Our target was a DUF3562 domain-containing protein from Rhodobacterales, or possibly one domain of it. The site was a largely helical surface, where acidic and basic side chains lay among a few hydrophobic ones.

Here is the target: MASYVDEVANELAAKALEDEARTGDEKIVDQISEILGTSSQTLQESYMTFIRVRRAEKRARTLLASRADKGSAD

And here is the starting minibinder, 91 residues long: SEREEARRAYFKFMNEATNLADRRQVELLNDEQKREYARELFAIIDEYIPYLELLREERRRKVLNFLRNAERIPDDPELKERYREYIRRVQ

Predicted starting complex, target first:
Amino acid sequence: MASYVDEVANELAAKALEDEARTGDEKIVDQISEILGTSSQTLQESYMTFIRVRRAEKRARTLLASRADKGSAD
Amino acid sequence: SEREEARRAYFKFMNEATNLADRRQVELLNDEQKREYARELFAIIDEYIPYLELLREERRRKVLNFLRNAERIPDDPELKERYREYIRRVQ
Repeated sequence: MASYVDEVANELAAKALEDEARTGDEKIVDQISEILGTSSQTLQESYMTFIRVRRAEKRARTLLASRADKGSAD
Repeated sequence: SEREEARRAYFKFMNEATNLADRRQVELLNDEQKREYARELFAIIDEYIPYLELLREERRRKVLNFLRNAERIPDDPELKERYREYIRRVQ
């Protein structure tokens, strides 16, 4: 079960990455991280973990998509 | 403090390093692109390495795991050795 801290961290990570993709501003992830770290190192750690997890998920999905494209070419 | 600086550097490093891996789509790279990825990552590591050396416990372990995984990507022995030098500095 996810804790309240993990739920908040995950939602902020999702929103940060969505904002980065929309604006191209790569600084937003770090800016949010610093805000969270001012108040709660536990929240900051969880947030950055979800950032890394979400990026890894995207890379995995991109790999799977590239394999499906190769198969459909035939 | 030095400890706080290392903590802040850790989060910035991990963000920049994983962002690079994502943007380059590392799992799809050919051999030449893997070499270029390593050089780009070295530039990031060089910026943070004095702080990464100061990390302890879980953060040190996470950086080491990242570096060990990255070392496996290129087949080039010189690039692998440079990753190993970084690993030795963080250990």

Every structure and every effect on binding that follows was computed, and none was measured. At the start, the binder met the target mainly through its first helix and the following loop. Each new design was made from the running best and compared with it.

## Design 1: R7A

We began in the binder's first helix with R7A, which came out far behind in the prediction. The arginine had rested against target Q41 and hydrogen-bonded to target Q44. With alanine, the binder could not be placed reliably, perhaps because a methyl group was too short to reach those glutamines.

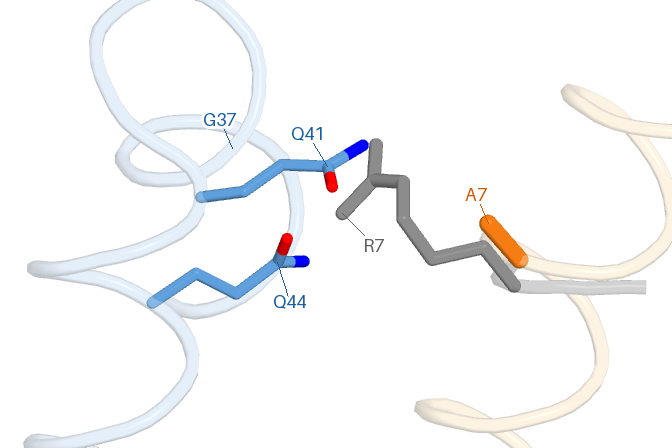
R7A near target G37, Q41 and Q44, with the old side chain gray, the new one orange and the target's residues blue. The close-ups each come from a single predicted structure, whose polar contacts are dashed; the description keeps to bonds found in a majority of the models.

## Design 2: T18S

Further along the helix, T18S improved the modelled interface. Serine kept threonine's hydrogen bond to target R55 and gave up its contact with target R52. The hydroxyl seemed to be the useful part, while the extra methyl may have crowded the spot. This became the running best.

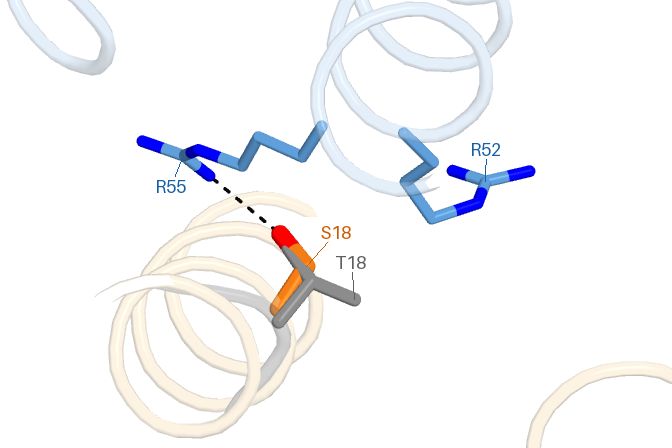
T18S beside target R52 and R55.

## Design 3: N15Q/N19D

The predicted effect of N15Q/N19D was strongly negative. Binder N15 had nestled against target V29, D30 and M48, hydrogen-bonding to D30 and R55, while binder N19 leaned on that same arginine. No dependable complex emerged afterwards. A longer amide may have upset the hydrogen-bond geometry, though the new negative charge could also have been responsible.

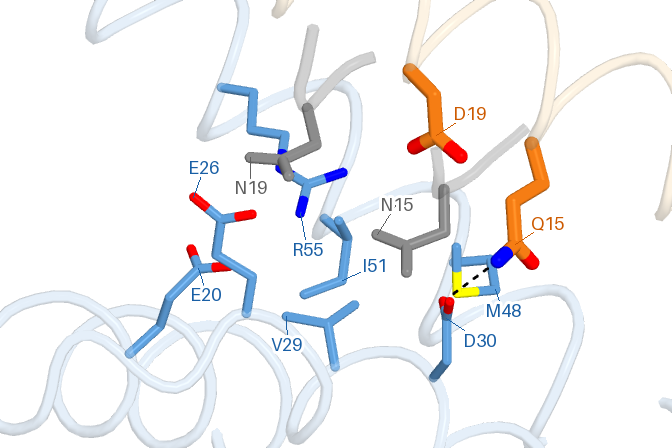
N15Q/N19D among target residues including V29, D30, M48 and R55.

## Design 4: Q25Y

In the binder's loop, Q25Y was predicted to be harmful. Both glutamine and tyrosine lay against target T62, so the ring found no new partner, and the contacts left the setback unexplained.

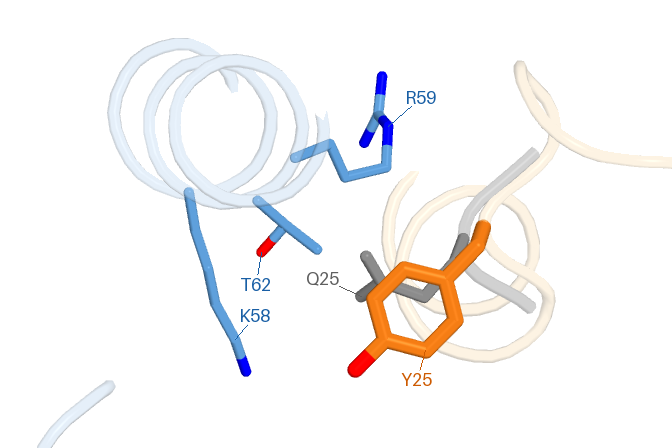
Q25Y with target K58, R59 and T62.

## Design 5: F11T

With F11T, the modelled interface deteriorated sharply. The binder's phenylalanine had covered target Q44, E45 and M48, and without it the binding arrangement became uncertain. Threonine, small and partly polar, was probably a poor cover for the methionine and the carbon stretches of its neighbours.

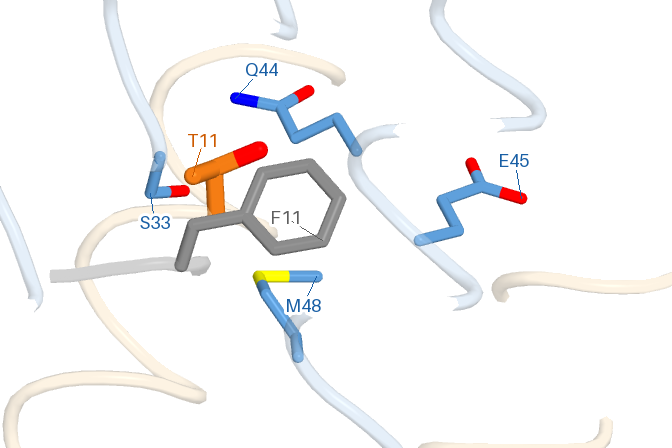
F11T facing target Q44, E45 and M48.

## Design 6: R7Q

R7Q was predicted to be harmless, finishing about level with the running best. Glutamine lost the hydrogen bond to target Q44, but stayed against target Q41 and formed one there. A fairly long polar side chain apparently sufficed, even without a charge. The running best kept its arginine.

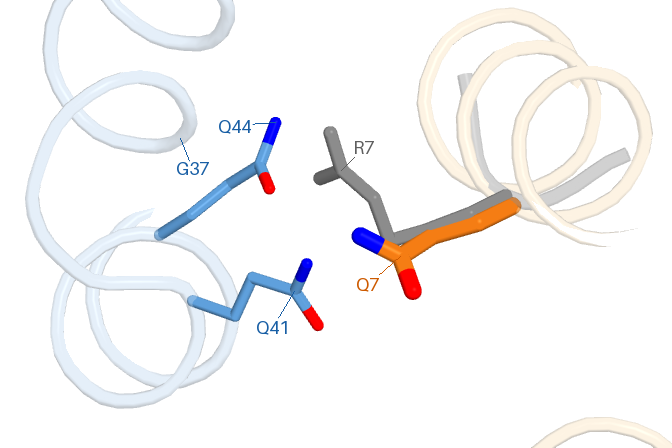
R7Q near target Q41 and Q44.

## Design 7: R7Y/E27Q

The pair R7Y/E27Q came out behind in the prediction. Tyrosine still touched target Q41 but made no hydrogen bond to target Q44. In the loop, glutamine lay against target R59 and L63, replacing the salt bridge to that arginine with a hydrogen bond to its backbone. Since design 6 had tolerated losing the Q44 bond, the missing charge was a plausible cause, although the tyrosine's bulk could not be excluded.

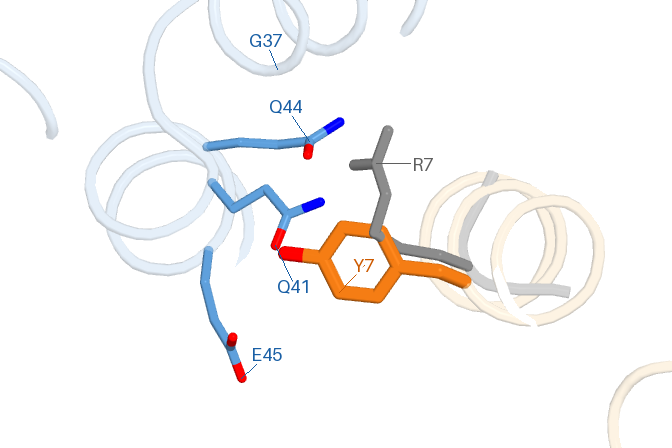
R7Y with target Q41, Q44 and E45.

## Design 8: E27W/L28I

E27W/L28I was expected to reduce affinity greatly. Binder E27 had paired with target R59, and binder L28 had rested on target L63. The variant had no trustworthy placement. Exchanging an acid for a bulky ring may have been the larger disturbance, but isoleucine's different branching was not tested alone.

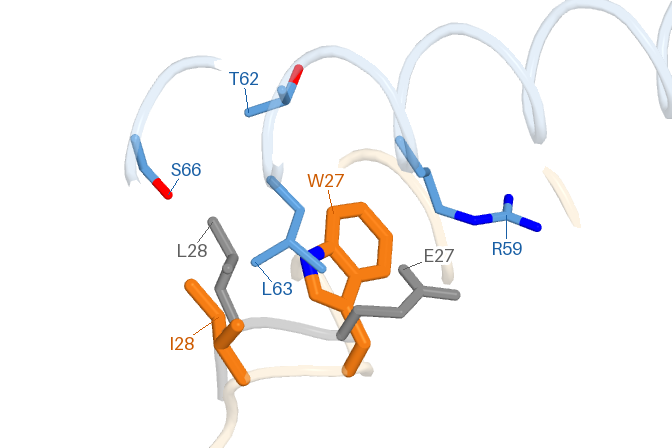
E27W/L28I beside target R59, T62, L63 and S66.

## Design 9: R7Y/F11Y

R7Y/F11Y fell far behind in the prediction. The original residues had spanned target Q41, Q44, E45 and M48, and the tyrosines yielded no convincing complex. Because design 7 had still docked with R7Y, suspicion fell on the added hydroxyl at binder position 11, which would be costly to bury, or on the two rings together.

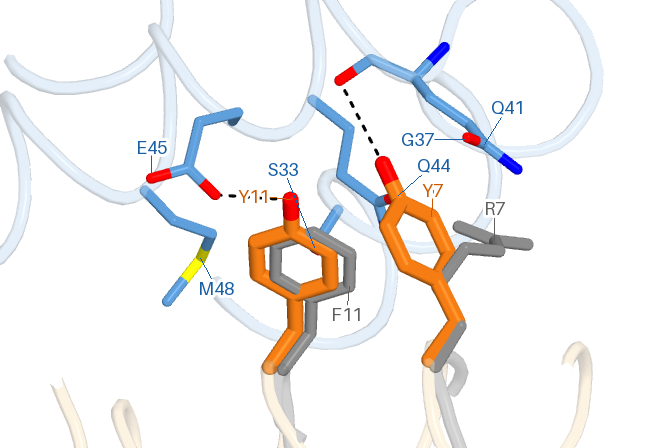
R7Y/F11Y with target residues including Q41, Q44, E45 and M48.

## Design 10: F11L/N19R

F11L/N19R came out ahead in the prediction. Leucine covered target Q44, E45 and M48, as phenylalanine had. Where asparagine had only leaned on target R55, arginine also reached target E20 for a salt bridge and the backbone of target E26 for a hydrogen bond, possibly outweighing the like charge of R55 nearby.

Elsewhere, binder E4 gained a hydrogen bond to target Q41 and binder R7 a salt bridge to target E45, while binder N15 lost its packing against target D30. Neither mutation could be credited alone, and both joined T18S in the running best.

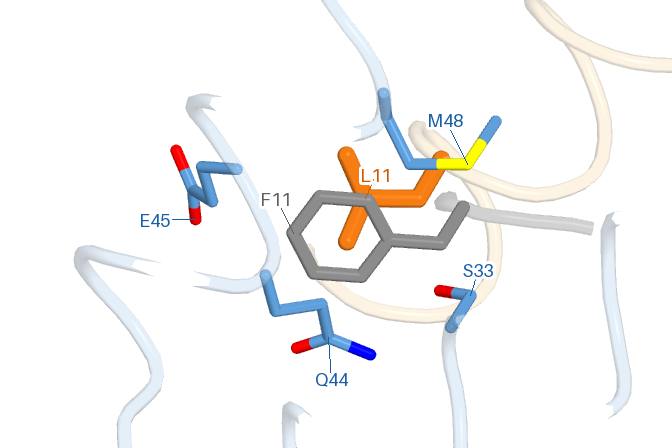
F11L against target Q44, E45 and M48.

## Design 11: L20A/Q25A

For L20A/Q25A, the predicted effect was large and negative. Binder Q25 had touched and hydrogen-bonded to target T62, and alanine did neither. Binder position 20 had no lasting target contact before or after. The lost bond offered one explanation, but the leucine might also have supported the binder's own fold.

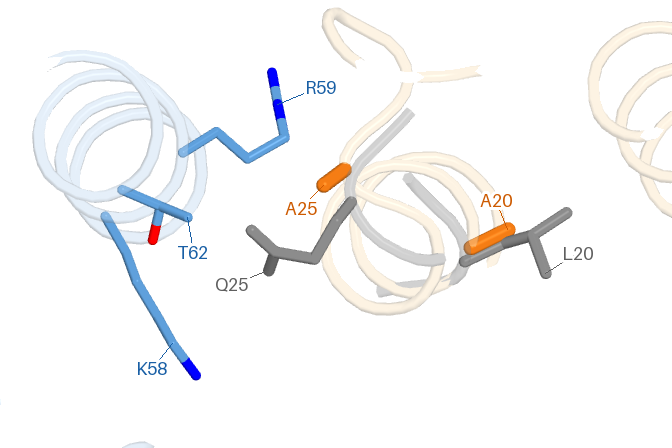
L20A/Q25A with target K58, R59 and T62.

## Design 12: E4N

E4N left the modelled interface about as good as before. The glutamate's hydrogen bond to target Q41 gave way to a glancing contact, suggesting that this bond near the helix's start contributed little. The mutation was not carried forward.

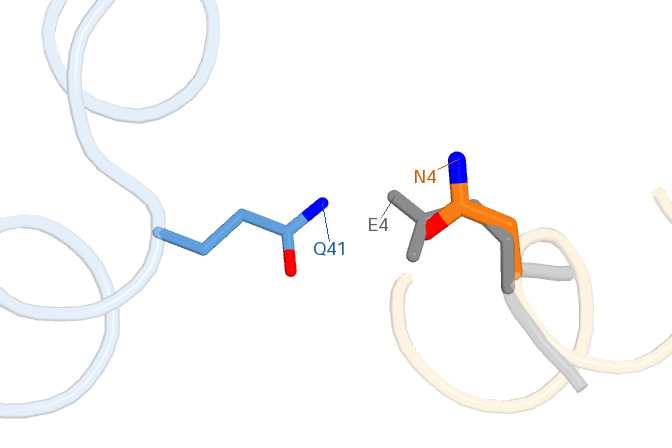
E4N near target Q41.

## Design 13: S18D/E27D

S18D/E27D was predicted to be very harmful. In place of serine's hydrogen bond, binder D18 pressed against target R52 and R55 and formed salt bridges with target R55 and R59. But the shortened acid at position 27 lost its own bridge and only grazed target R59. Packing also disappeared between binder D22 and target K58, and between binder Q25 and target T62. The new charge pairs apparently could not pay for the disruption around them.

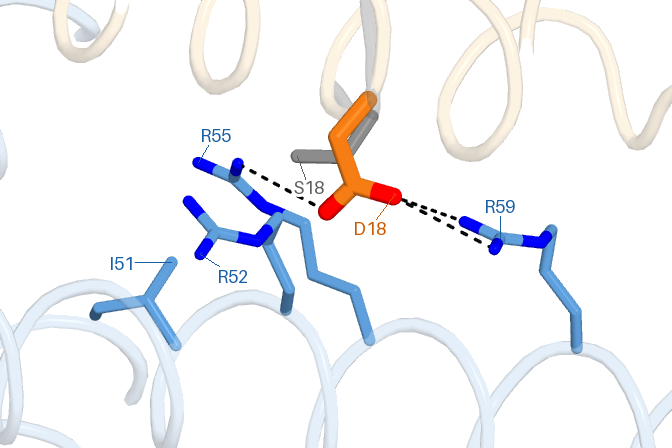
S18D among target I51, R52, R55 and R59.

## Design 14: R19N/R59E

The modelled interface deteriorated badly with R19N/R59E. Returning to asparagine removed the links to target E20 and E26, leaving only contact with target R55. In the third helix, the binder's own R59 had formed a salt bridge with target E45, and now acid faced acid. Binder L11 also lost contact with E45. Either mutation could have done the damage, as each removed a charge pair.

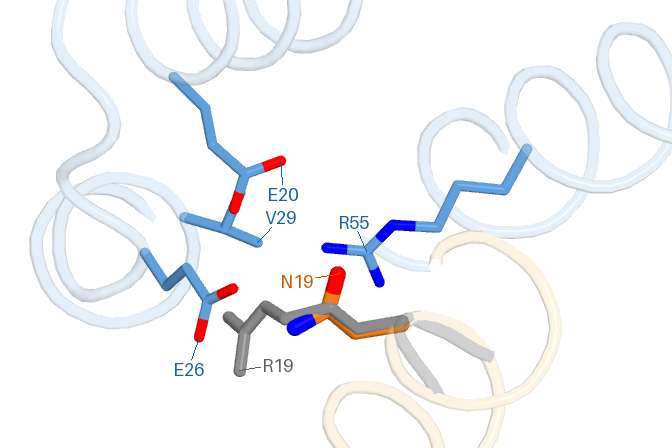
R19N with target E20, E26, V29 and R55.

## Design 15: L11F/L28K

L11F/L28K was expected to reduce affinity. Phenylalanine met the same target residues as leucine, whereas lysine merely brushed target T62, L63 and S66, giving up L28's snug fit against the latter two. Binder R19 gained a salt bridge to target E26, but binder A21 left target R59.

The bonds that binder E4 and R7 had gained in design 10 also vanished, hinting that they depended on leucine at position 11. Still, the loss of hydrophobic contact in the loop could equally have explained the result.

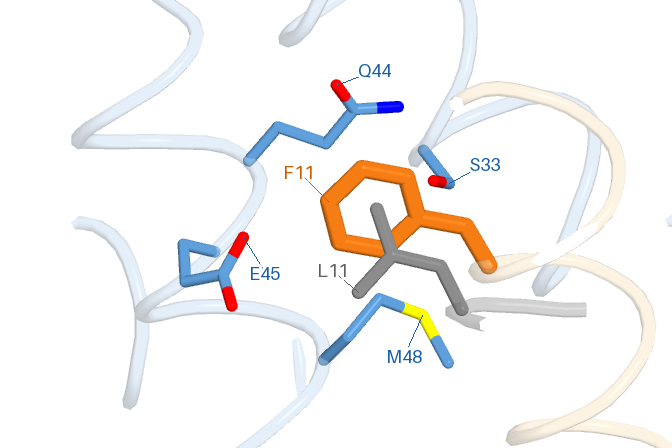
L11F facing target Q44, E45 and M48.

## Design 16: S18Q

S18Q had a strongly negative predicted effect. Glutamine lay against target R52 and R55, trading serine's hydrogen bond to R55 for one to the backbone of R52. Binder N15 lost its backbone hydrogen bond with target R55, binder A21 left target R59, and binder D22 lost contact with R55 while gaining a salt bridge to target R59. The longer side chain seemed to unsettle its neighbours.

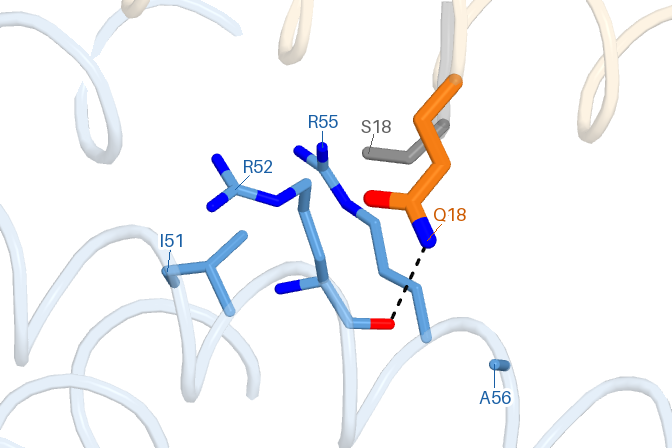
S18Q among target I51, R52, R55 and A56.

## Design 17: S18Y

At the same position, S18Y came out far behind in the prediction. The ring rested on target R52, without the hydrogen bond to target R55. Binder A21 again left target R59, and binder D22 switched its salt bridge from target K58 to that arginine. Taken with threonine, aspartate and glutamine, this suggested that position 18 had little room for anything beyond serine.

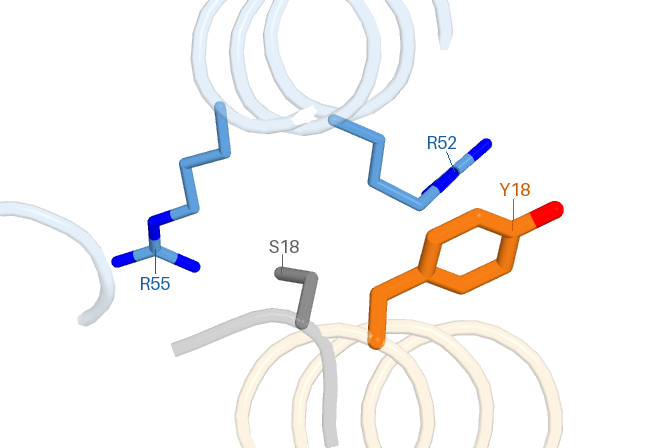
S18Y beside target R52 and R55.

## Design 18: D22L

D22L was expected to reduce affinity severely. The aspartate had sat among target R55, K58 and R59, forming a salt bridge with the lysine. With leucine, no reliable bound arrangement was found, plausibly because a hydrocarbon offered nothing to balance that cluster of positive charges.

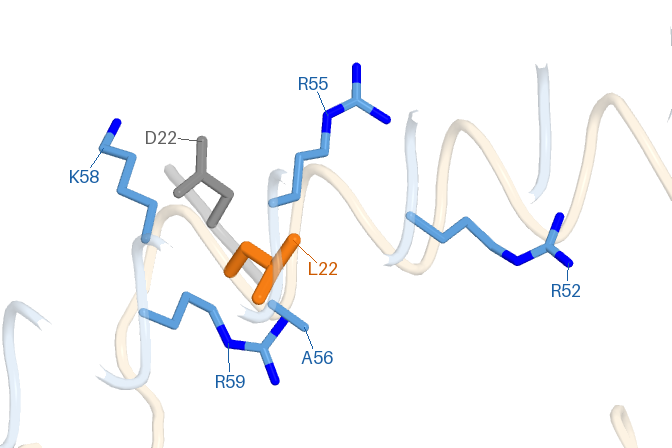
D22L laid onto the earlier design's pose, near target R55, K58 and R59.

## Design 19: E5A/F66S

E5A/F66S was predicted to be helpful. Neither binder position, 5 in the first helix or 66 in the third, held a consistent contact with the target before or after. The contacts therefore did not explain the gain, which may have arisen within the binder itself. Both mutations entered the running best.

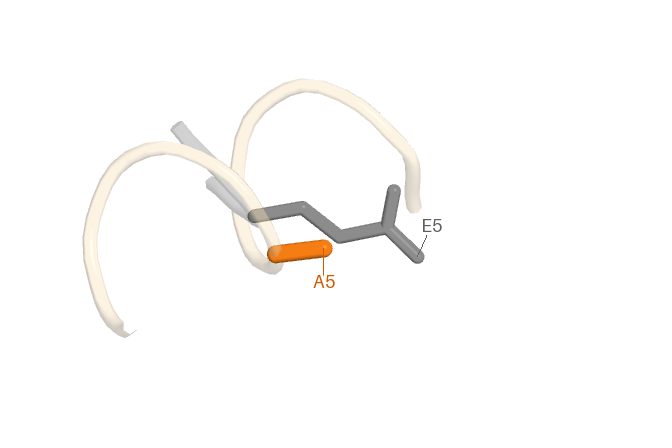
E5A, with no target residue close enough to be drawn.

## The overall best and its lessons

Design 19 was the best overall. It carried E5A/F11L/T18S/N19R/F66S, had a confidently modelled interface, and came out far ahead of the start in the prediction.

Here is its sequence: SEREAARRAYLKFMNEASRLADRRQVELLNDEQKREYARELFAIIDEYIPYLELLREERRRKVLNSLRNAERIPDDPELKERYREYIRRVQ

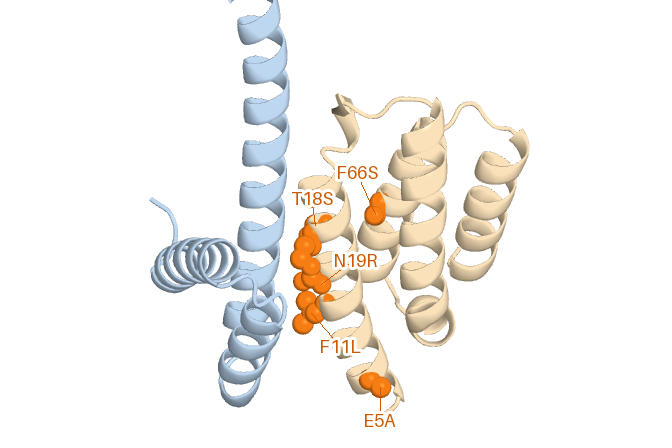
The whole final complex, with the target pale blue, the binder pale orange and the side chains that differ from the start as orange spheres.

So what did this target want? Against its basic stretch of R52, R55, K58 and R59, the predictions favored a small hydrogen-bonding serine at binder position 18 and an aspartate at 22. At the other end of the site, they favored a long polar residue at 7, arginine or glutamine, beside target Q41, and a sizeable hydrophobic one at 11, leucine or phenylalanine, over target M48.

The other preferences rested largely on paired mutations and were less certain. In the binder's helices, they were asparagine at 15 to link target D30 and R55, arginine at 19 to reach target E20 and E26, and arginine at 59 opposite target E45. In the loop, they were glutamine at 25 for target T62, glutamate at 27 for target R59, and leucine at 28 for target L63.

The predictions argued against trimming binder position 7 to alanine, putting a hydroxyl-bearing residue at 11, enlarging 18, placing tyrosine at 25, and removing or shortening the acids that faced the target's basic stretch.